# Redesigning a minibinder for a DUF4178 protein

The surface in question joined helices to loops, with aromatic and aliphatic side chains lying among charged ones. It belonged to a DUF4178 domain-containing protein from a Clostridiales bacterium, and an 83-residue minibinder covered it mainly with beta strands.

Target sequence: MTLGLDGILYRCPNCMGEGTLKGGNNHMVCTCGLDVTLDAAYHFDHSSPFPTINAWYFWQESLLDPEILRLESKVKVGTPDGNNEMNSDAGQGEISLDKDVFTFRGVVDGKALSFETPTKNIGAFPITVGKEFDLYHNGRLYYFYPLPDGRAAVKWVSFMDVLTRYYKEKQ

Starting binder: MPEVYRDGDLEVVIVDAEPDQPSFSVVIRALSGGRLSRAQKQQIHEIIRRIAAEYGVDIDRNMKVFYSEDGDVVVIFARRPRN

Computed backbone of the complex, before any changes:
């Protein structure tokens, strides 16, 4: 498997660190010394506390507390170029997300742009693993590339899923 | 026990989709390797919809699809609504 598992699994279950995992070729290593291998049936070896990708994924999702967590990141901003291609250098800025609101403030296409989207109005963040996630705002599509490393994109996606369930339970 | 099969040039592995598991994953890759073509992406969407229907998963609420730049696809399904 050529998929970078560290673009999906970002939280080390041994040291609880983020940004410490490095993976590839069905192998993942943390700076703390965790060293796991995924076999041809997609089971982790006994060095992992989780037997599967989905078990690890939902464990790290479970750590995201919608009552208190606020995510912030500097980003590059991309926009569609009209040919189903992406201009990944259209802008830059800062984003945030908490239980109430997603915000962007920055420069896009040479102009200052600032917007807020109530979190209850966001249904999902489409993602390119290890790179960027997408947001529609007022019918326009924006690509957000977390800096310094796009591997953080999956945490934003997981948090939005948590927030979606949080709002459903509140009704 | 994982289920492994081929759909044309795609290998599909369904990982631990036993009825008593709260979630499972599906890994799809092109046997040729490399970036997925538009036709392969459409084929993958069809495979995902069939698996979701077979296992009774609501694709709008209980599915997450991860596309890598290198052509591997990981799909994570939850069987029940999460809290």

All structures and outcomes here were computed predictions, not measurements. Each step made changes to the template, the best binder so far, and was compared with it.

## Step 1: Pro2Trp/Asp72Gln/Ile76Trp

Pro2Trp/Asp72Gln/Ile76Trp left predicted binding about the same, and the template stayed. Binder Trp2 touched target Ala41, as proline had, but Gln72 let go of target Met1. On strand 5, Ile76 had rested against target Asn54, Tyr57 and Phe58. The bulkier tryptophan found no stable contact, and the binder shifted.

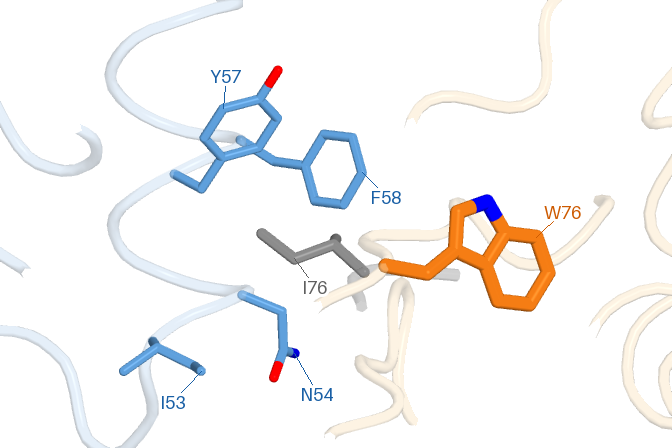
Ile76Trp near target Asn54, Tyr57 and Phe58, with the old side chain gray, the new one orange and the target blue. Dashes in these pictures mark polar contacts in a single prediction; the discussion ignores those that don't recur across predictions.

## Step 2: Lys64Arg/Asp72Val

Lys64Arg/Asp72Val made no appreciable difference to predicted binding and was set aside. The binder shifted, and Arg64 on strand 4 kept lysine's salt bridge to target Asp161 while adding one to Glu61. It also approached the target's positive Arg165, possibly offsetting that gain. Binder Val72 reached target Leu3 as well as Met1.

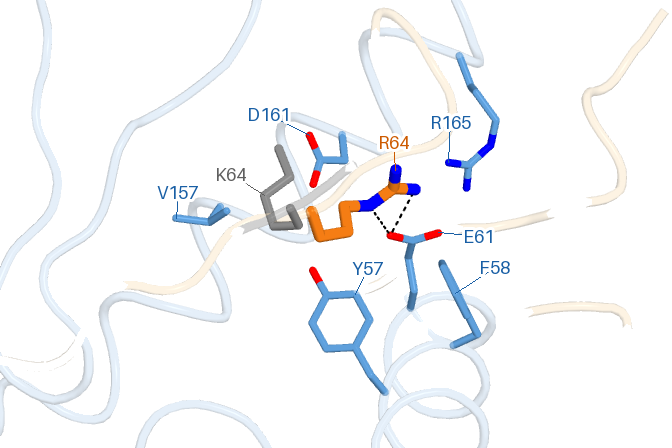
Lys64Arg with target Tyr57, Glu61, Asp161 and Arg165.

## Step 3: Glu69Tyr/Asp72Ile

With Glu69Tyr/Asp72Ile, predicted binding held level, as did the template. Neither residue at binder loop position 69 engaged the target consistently. Ile72 spread across target Met1, Thr2 and Leu3, where aspartate had met only Met1, but the wider contact brought no net benefit.

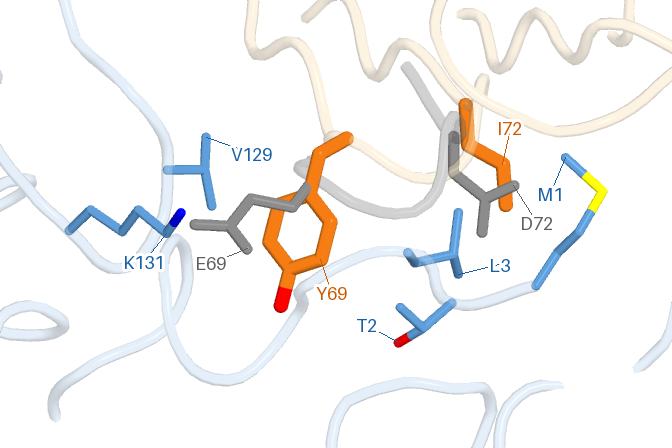
Asp72Ile and Glu69Tyr with target Met1, Thr2, Leu3 and Lys131.

## Step 4: Val13Thr/Val15Ile

Val13Thr/Val15Ile was predicted to be neutral and was not kept. Both strand 2 positions still leaned on target Tyr42, suggesting that its ring accepted modest differences in size and polarity. Binder Val65 also gained a backbone hydrogen bond with target Thr128.

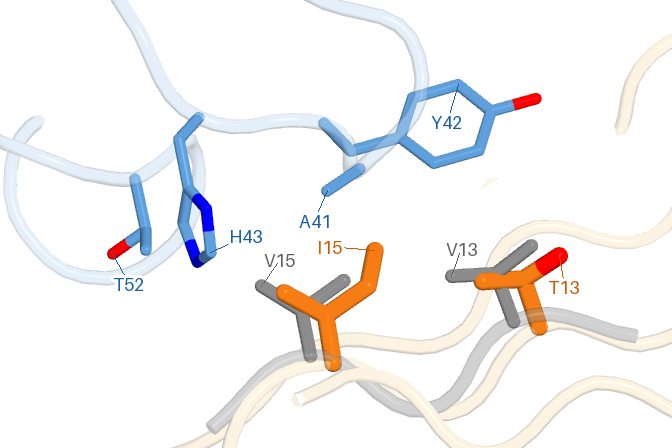
Val15Ile and Val13Thr around target Tyr42.

## Step 5: Ser23Pro/Val74Ile/Arg82Val

Ser23Pro/Val74Ile/Arg82Val was predicted to impair binding and was dropped. Binder Ser23, on strand 3, had hydrogen-bonded to target Asn54 through both backbone and side chain. Proline, lacking an amide hydrogen and a hydroxyl, kept only the contact with target Phe58. Ile74 traded target Ile8 and Ile53 for Leu3, and Val82 gave up arginine's salt bridge to target Glu61. Any of these losses could have mattered.

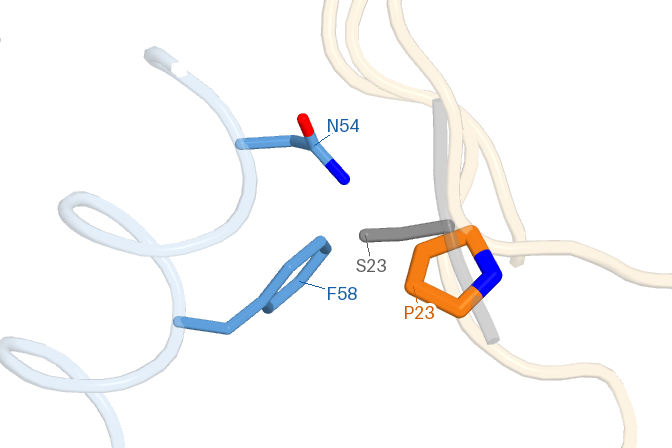
Ser23Pro beside target Asn54 and Phe58.

## Step 6: Arg61Asp/Lys64Arg

Arg61Asp/Lys64Arg was predicted to improve binding and became the template. The binder's loop residue Arg61 had put a positive charge beside target Lys168, and aspartate turned that repulsion into a salt bridge. Arg64 retained the bridge to target Asp161 and hydrogen-bonded to the backbone of Phe125, while strand 4 gained backbone bonds with target Thr128. Since Lys64Arg had appeared in neutral step 2, the charge reversal seemed the likelier contributor, though it was never tested alone.

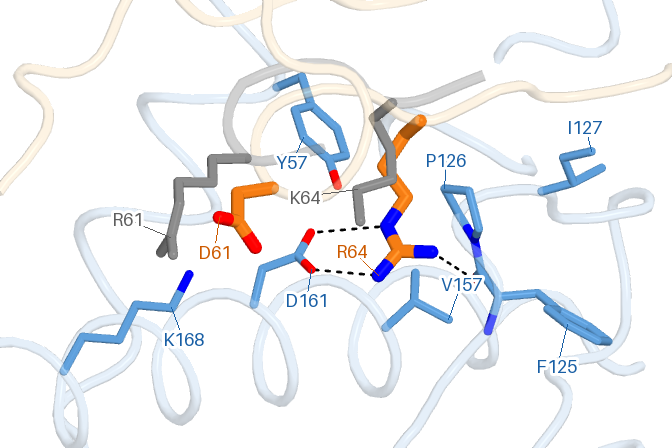
Lys64Arg and Arg61Asp with target Phe125, Asp161 and Lys168.

## Step 7: Tyr67Ile/Asp70Leu/Asn83Gln

Predicted binding was essentially unchanged by Tyr67Ile/Asp70Leu/Asn83Gln, so the template stood. Like tyrosine, binder Ile67 lay against target Ile127 and Val129 and bonded to the Thr128 backbone, adding a bond to Gly130. Such backbone pairing needs no aromatic ring. Leu70 settled against target Thr2, which aspartate had only grazed, and the binder's last residue stayed uninvolved.

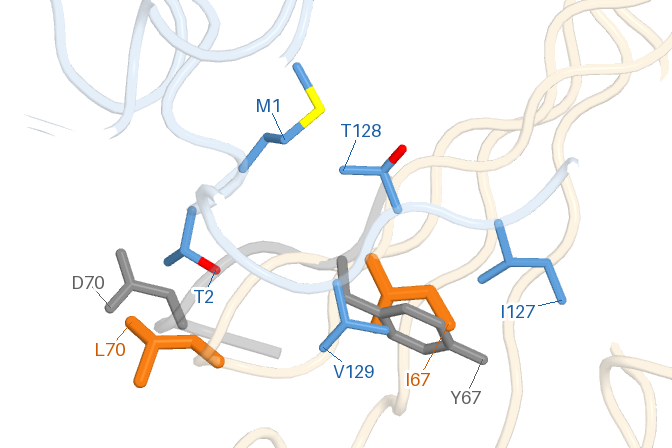
Tyr67Ile and Asp70Leu with target Thr2, Ile127, Thr128 and Val129.

## Step 8: His45Gln/Asp61Leu/Asp72Val

His45Gln/Asp61Leu/Asp72Val neither improved nor impaired predicted binding and was left behind. Gln45, in the binder's helix, lost histidine's contact with target Ile127. Val72 exchanged a hydrogen bond to the target Leu3 backbone for packing along Met1 to Leu3. Leu61 gave up the salt bridge but lay against target Arg165 and Lys168, hinting that avoiding a positive charge here mattered more than supplying a negative one.

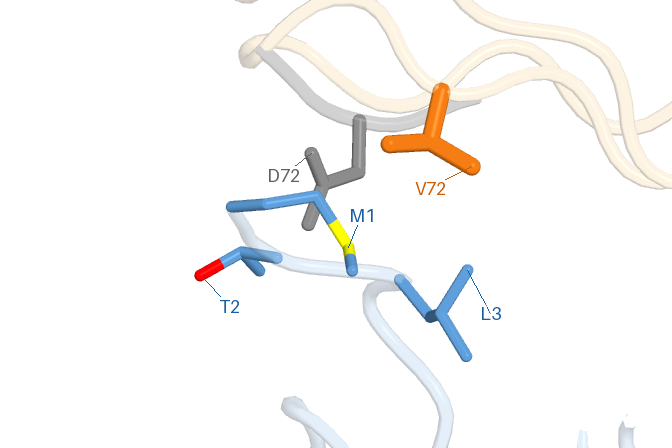
Asp72Val against target Met1, Thr2 and Leu3.

## Step 9: Pro2Val/Val27Ile/Asp72Val

Pro2Val/Val27Ile/Asp72Val improved predicted binding and was carried forward as the template. Binder Val2 stayed on target Ala41, and the slightly larger Ile27, on strand 3, stayed on Tyr42. Val72 replaced aspartate's hydrogen bond with nonpolar contact to target Met1 and Leu3. Elsewhere, binder Arg64 moved onto target Tyr57 and Phe58. Better hydrophobic fit was a plausible cause, but Asp72Val had been in neutral combinations before, and no single change could claim the gain.

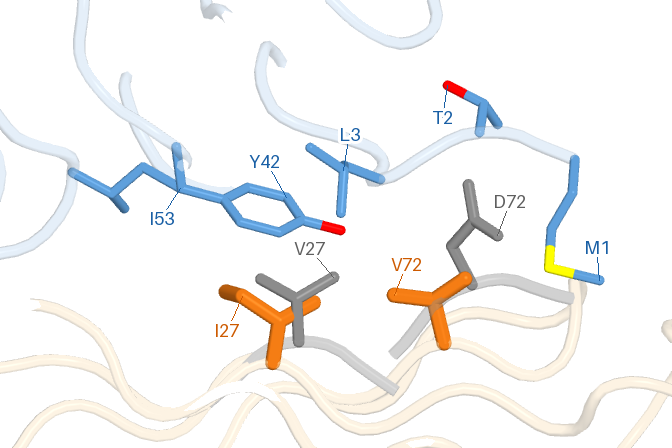
Asp72Val and Val27Ile with target Met1, Leu3 and Tyr42.

## Step 10: Arg29Gln/Arg38Trp/Ala78Met

The prediction for Arg29Gln/Arg38Trp/Ala78Met was impaired binding, and the template remained. Binder Arg29 had touched target Met1 and hydrogen-bonded to Tyr42, whereas the shorter glutamine merely brushed that tyrosine. Met78 put a longer side chain against target Phe58, possibly crowding it. Position 38, in the binder's helix, had no lasting target contact either way. The cause was not isolated.

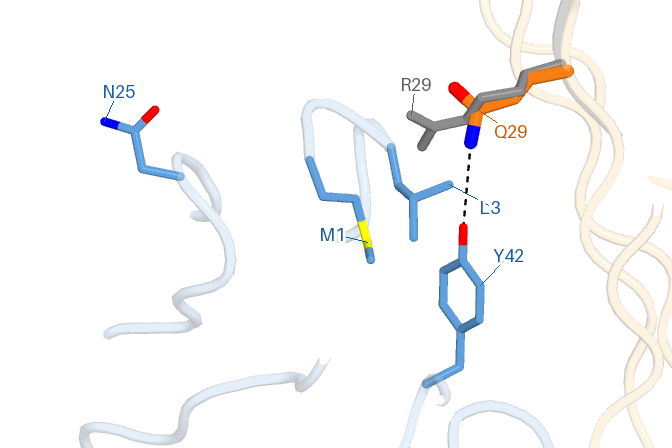
Arg29Gln near target Met1 and Tyr42.

## Step 11: Phe24Leu/Arg38His

Phe24Leu/Arg38His was predicted to impair binding severely and was discarded. Direct contacts explained little: binder position 24 only skimmed target Asn54 before and after, and position 38 remained uninvolved. Binder Asp16 did lose its hydrogen bond to target His43, but that had also happened in neutral step 1. The changes may instead have disturbed the binder's own fold.

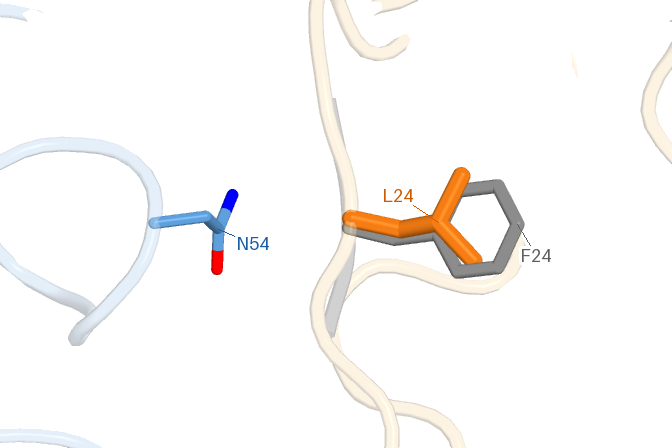
Phe24Leu near target Asn54.

## Step 12: Arg29Ala/Tyr67His

Arg29Ala/Tyr67His came out about even in predicted binding and was not adopted. Binder His67 preserved the backbone hydrogen bond with target Val129. Ala29 shed arginine's contacts with target Met1 and Tyr42, suggesting that they were dispensable and that their loss alone did not account for step 10.

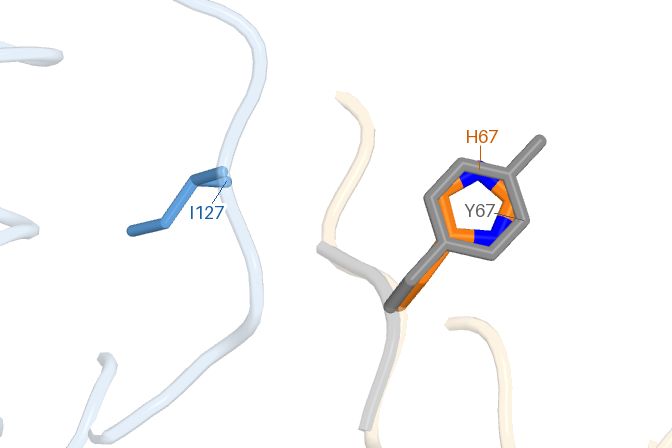
Tyr67His beside target Ile127.

## Step 13: Ile27Leu/Arg35His/Phe66Val

Ile27Leu/Arg35His/Phe66Val impaired predicted binding, leaving the template in place. Binder Phe66, on strand 4, had nestled among target Ile8, Tyr57, Val129 and Val154. Valine held none of them, the binder shifted, and its Arg64 lost the bridge to target Asp161. Leu27 still met target Tyr42, and position 35 made no regular contact, so the vacated hydrophobic pocket was the most plausible explanation.

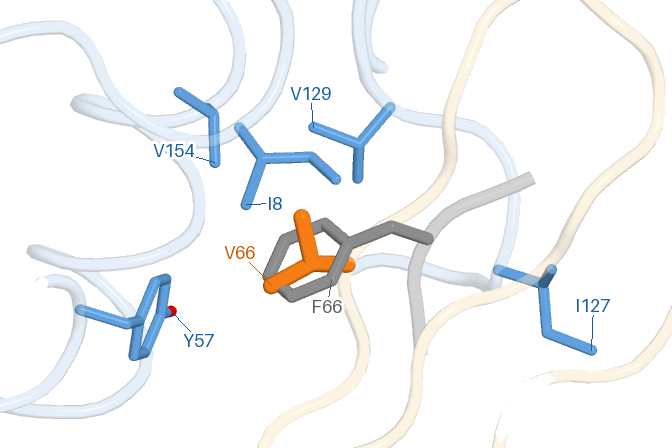
Phe66Val among target Ile8, Tyr57, Val129 and Val154.

## Step 14: Val13Met/Asp16Leu/Gly71Glu

Predicted binding fell sharply with Val13Met/Asp16Leu/Gly71Glu, which was rejected. Binder Met13 still touched target Tyr42, but Leu16 could not replace aspartate's hydrogen bond to target His43. Glu71 gained a bond to the target Met1 backbone, though replacing glycine may have strained the start of strand 5. The contacts alone did not explain so large a drop.

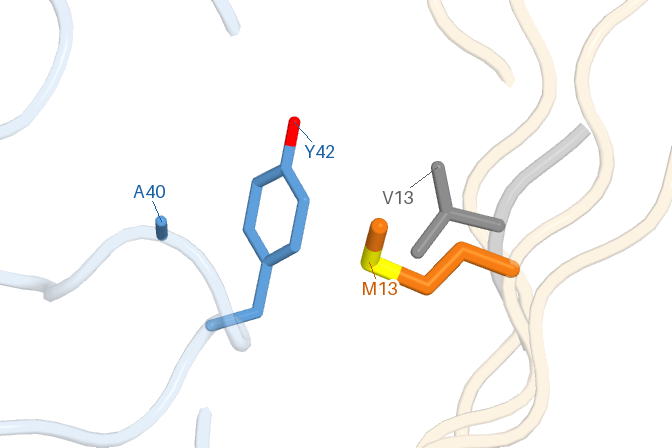
Val13Met near target Ala40 and Tyr42.

## Step 15: Asp70Pro/Ile76Thr

Asp70Pro/Ile76Thr had little effect on predicted binding and did not replace the template. Binder Pro70 lost touch with target Thr2. Thr76, beta-branched like isoleucine, kept the contacts with target Asn54, Tyr57 and Phe58, so this site appeared to tolerate a smaller, more polar residue.

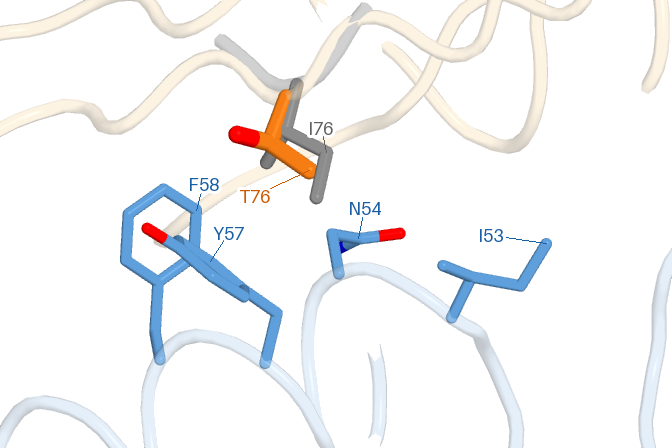
Ile76Thr against target Asn54, Tyr57 and Phe58.

## The final binder

The best design came from step 9 and carried Pro2Val/Val27Ile/Arg61Asp/Lys64Arg/Asp72Val. It was predicted to bind better than the starting design, with a confidently modelled interface.

Final binder: MVEVYRDGDLEVVIVDAEPDQPSFSVIIRALSGGRLSRAQKQQIHEIIRRIAAEYGVDIDDNMRVFYSEDGVVVVIFARRPRN

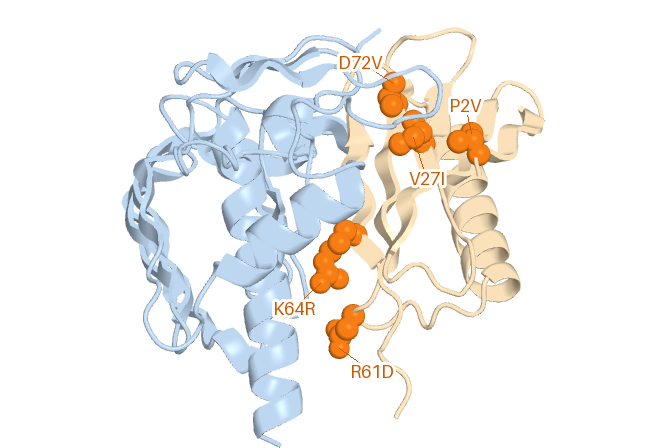
The final complex, with the target pale blue, the binder pale orange and side chains that differ from the start as orange spheres.

## What this target wants

The predictions favored a large hydrophobic residue at binder position 66, where phenylalanine filled the pocket beside target Tyr57. They also favored modest aliphatic side chains at binder positions 13, 15 and 27 around target Tyr42, and valine at 72 and 74 toward target Met1, Leu3 and Ile8. Binder positions 67 and 76 accepted varied side chains.

Around that packing, the favored design paired binder Asp61 with target Lys168 and binder Arg64 with target Glu61 and Asp161. Binder Ser23 and Ser25 hydrogen-bonded to target Asn54, and binder Asp16 to target His43.

Because changes came in groups, the cautions remained tentative. In the binder, the predictions argued against a positive charge at 61, a small residue at 66 and proline at 23. They also favored leaving Asp16, Phe24, Arg38 and Gly71 alone, even though some of these hardly met the target.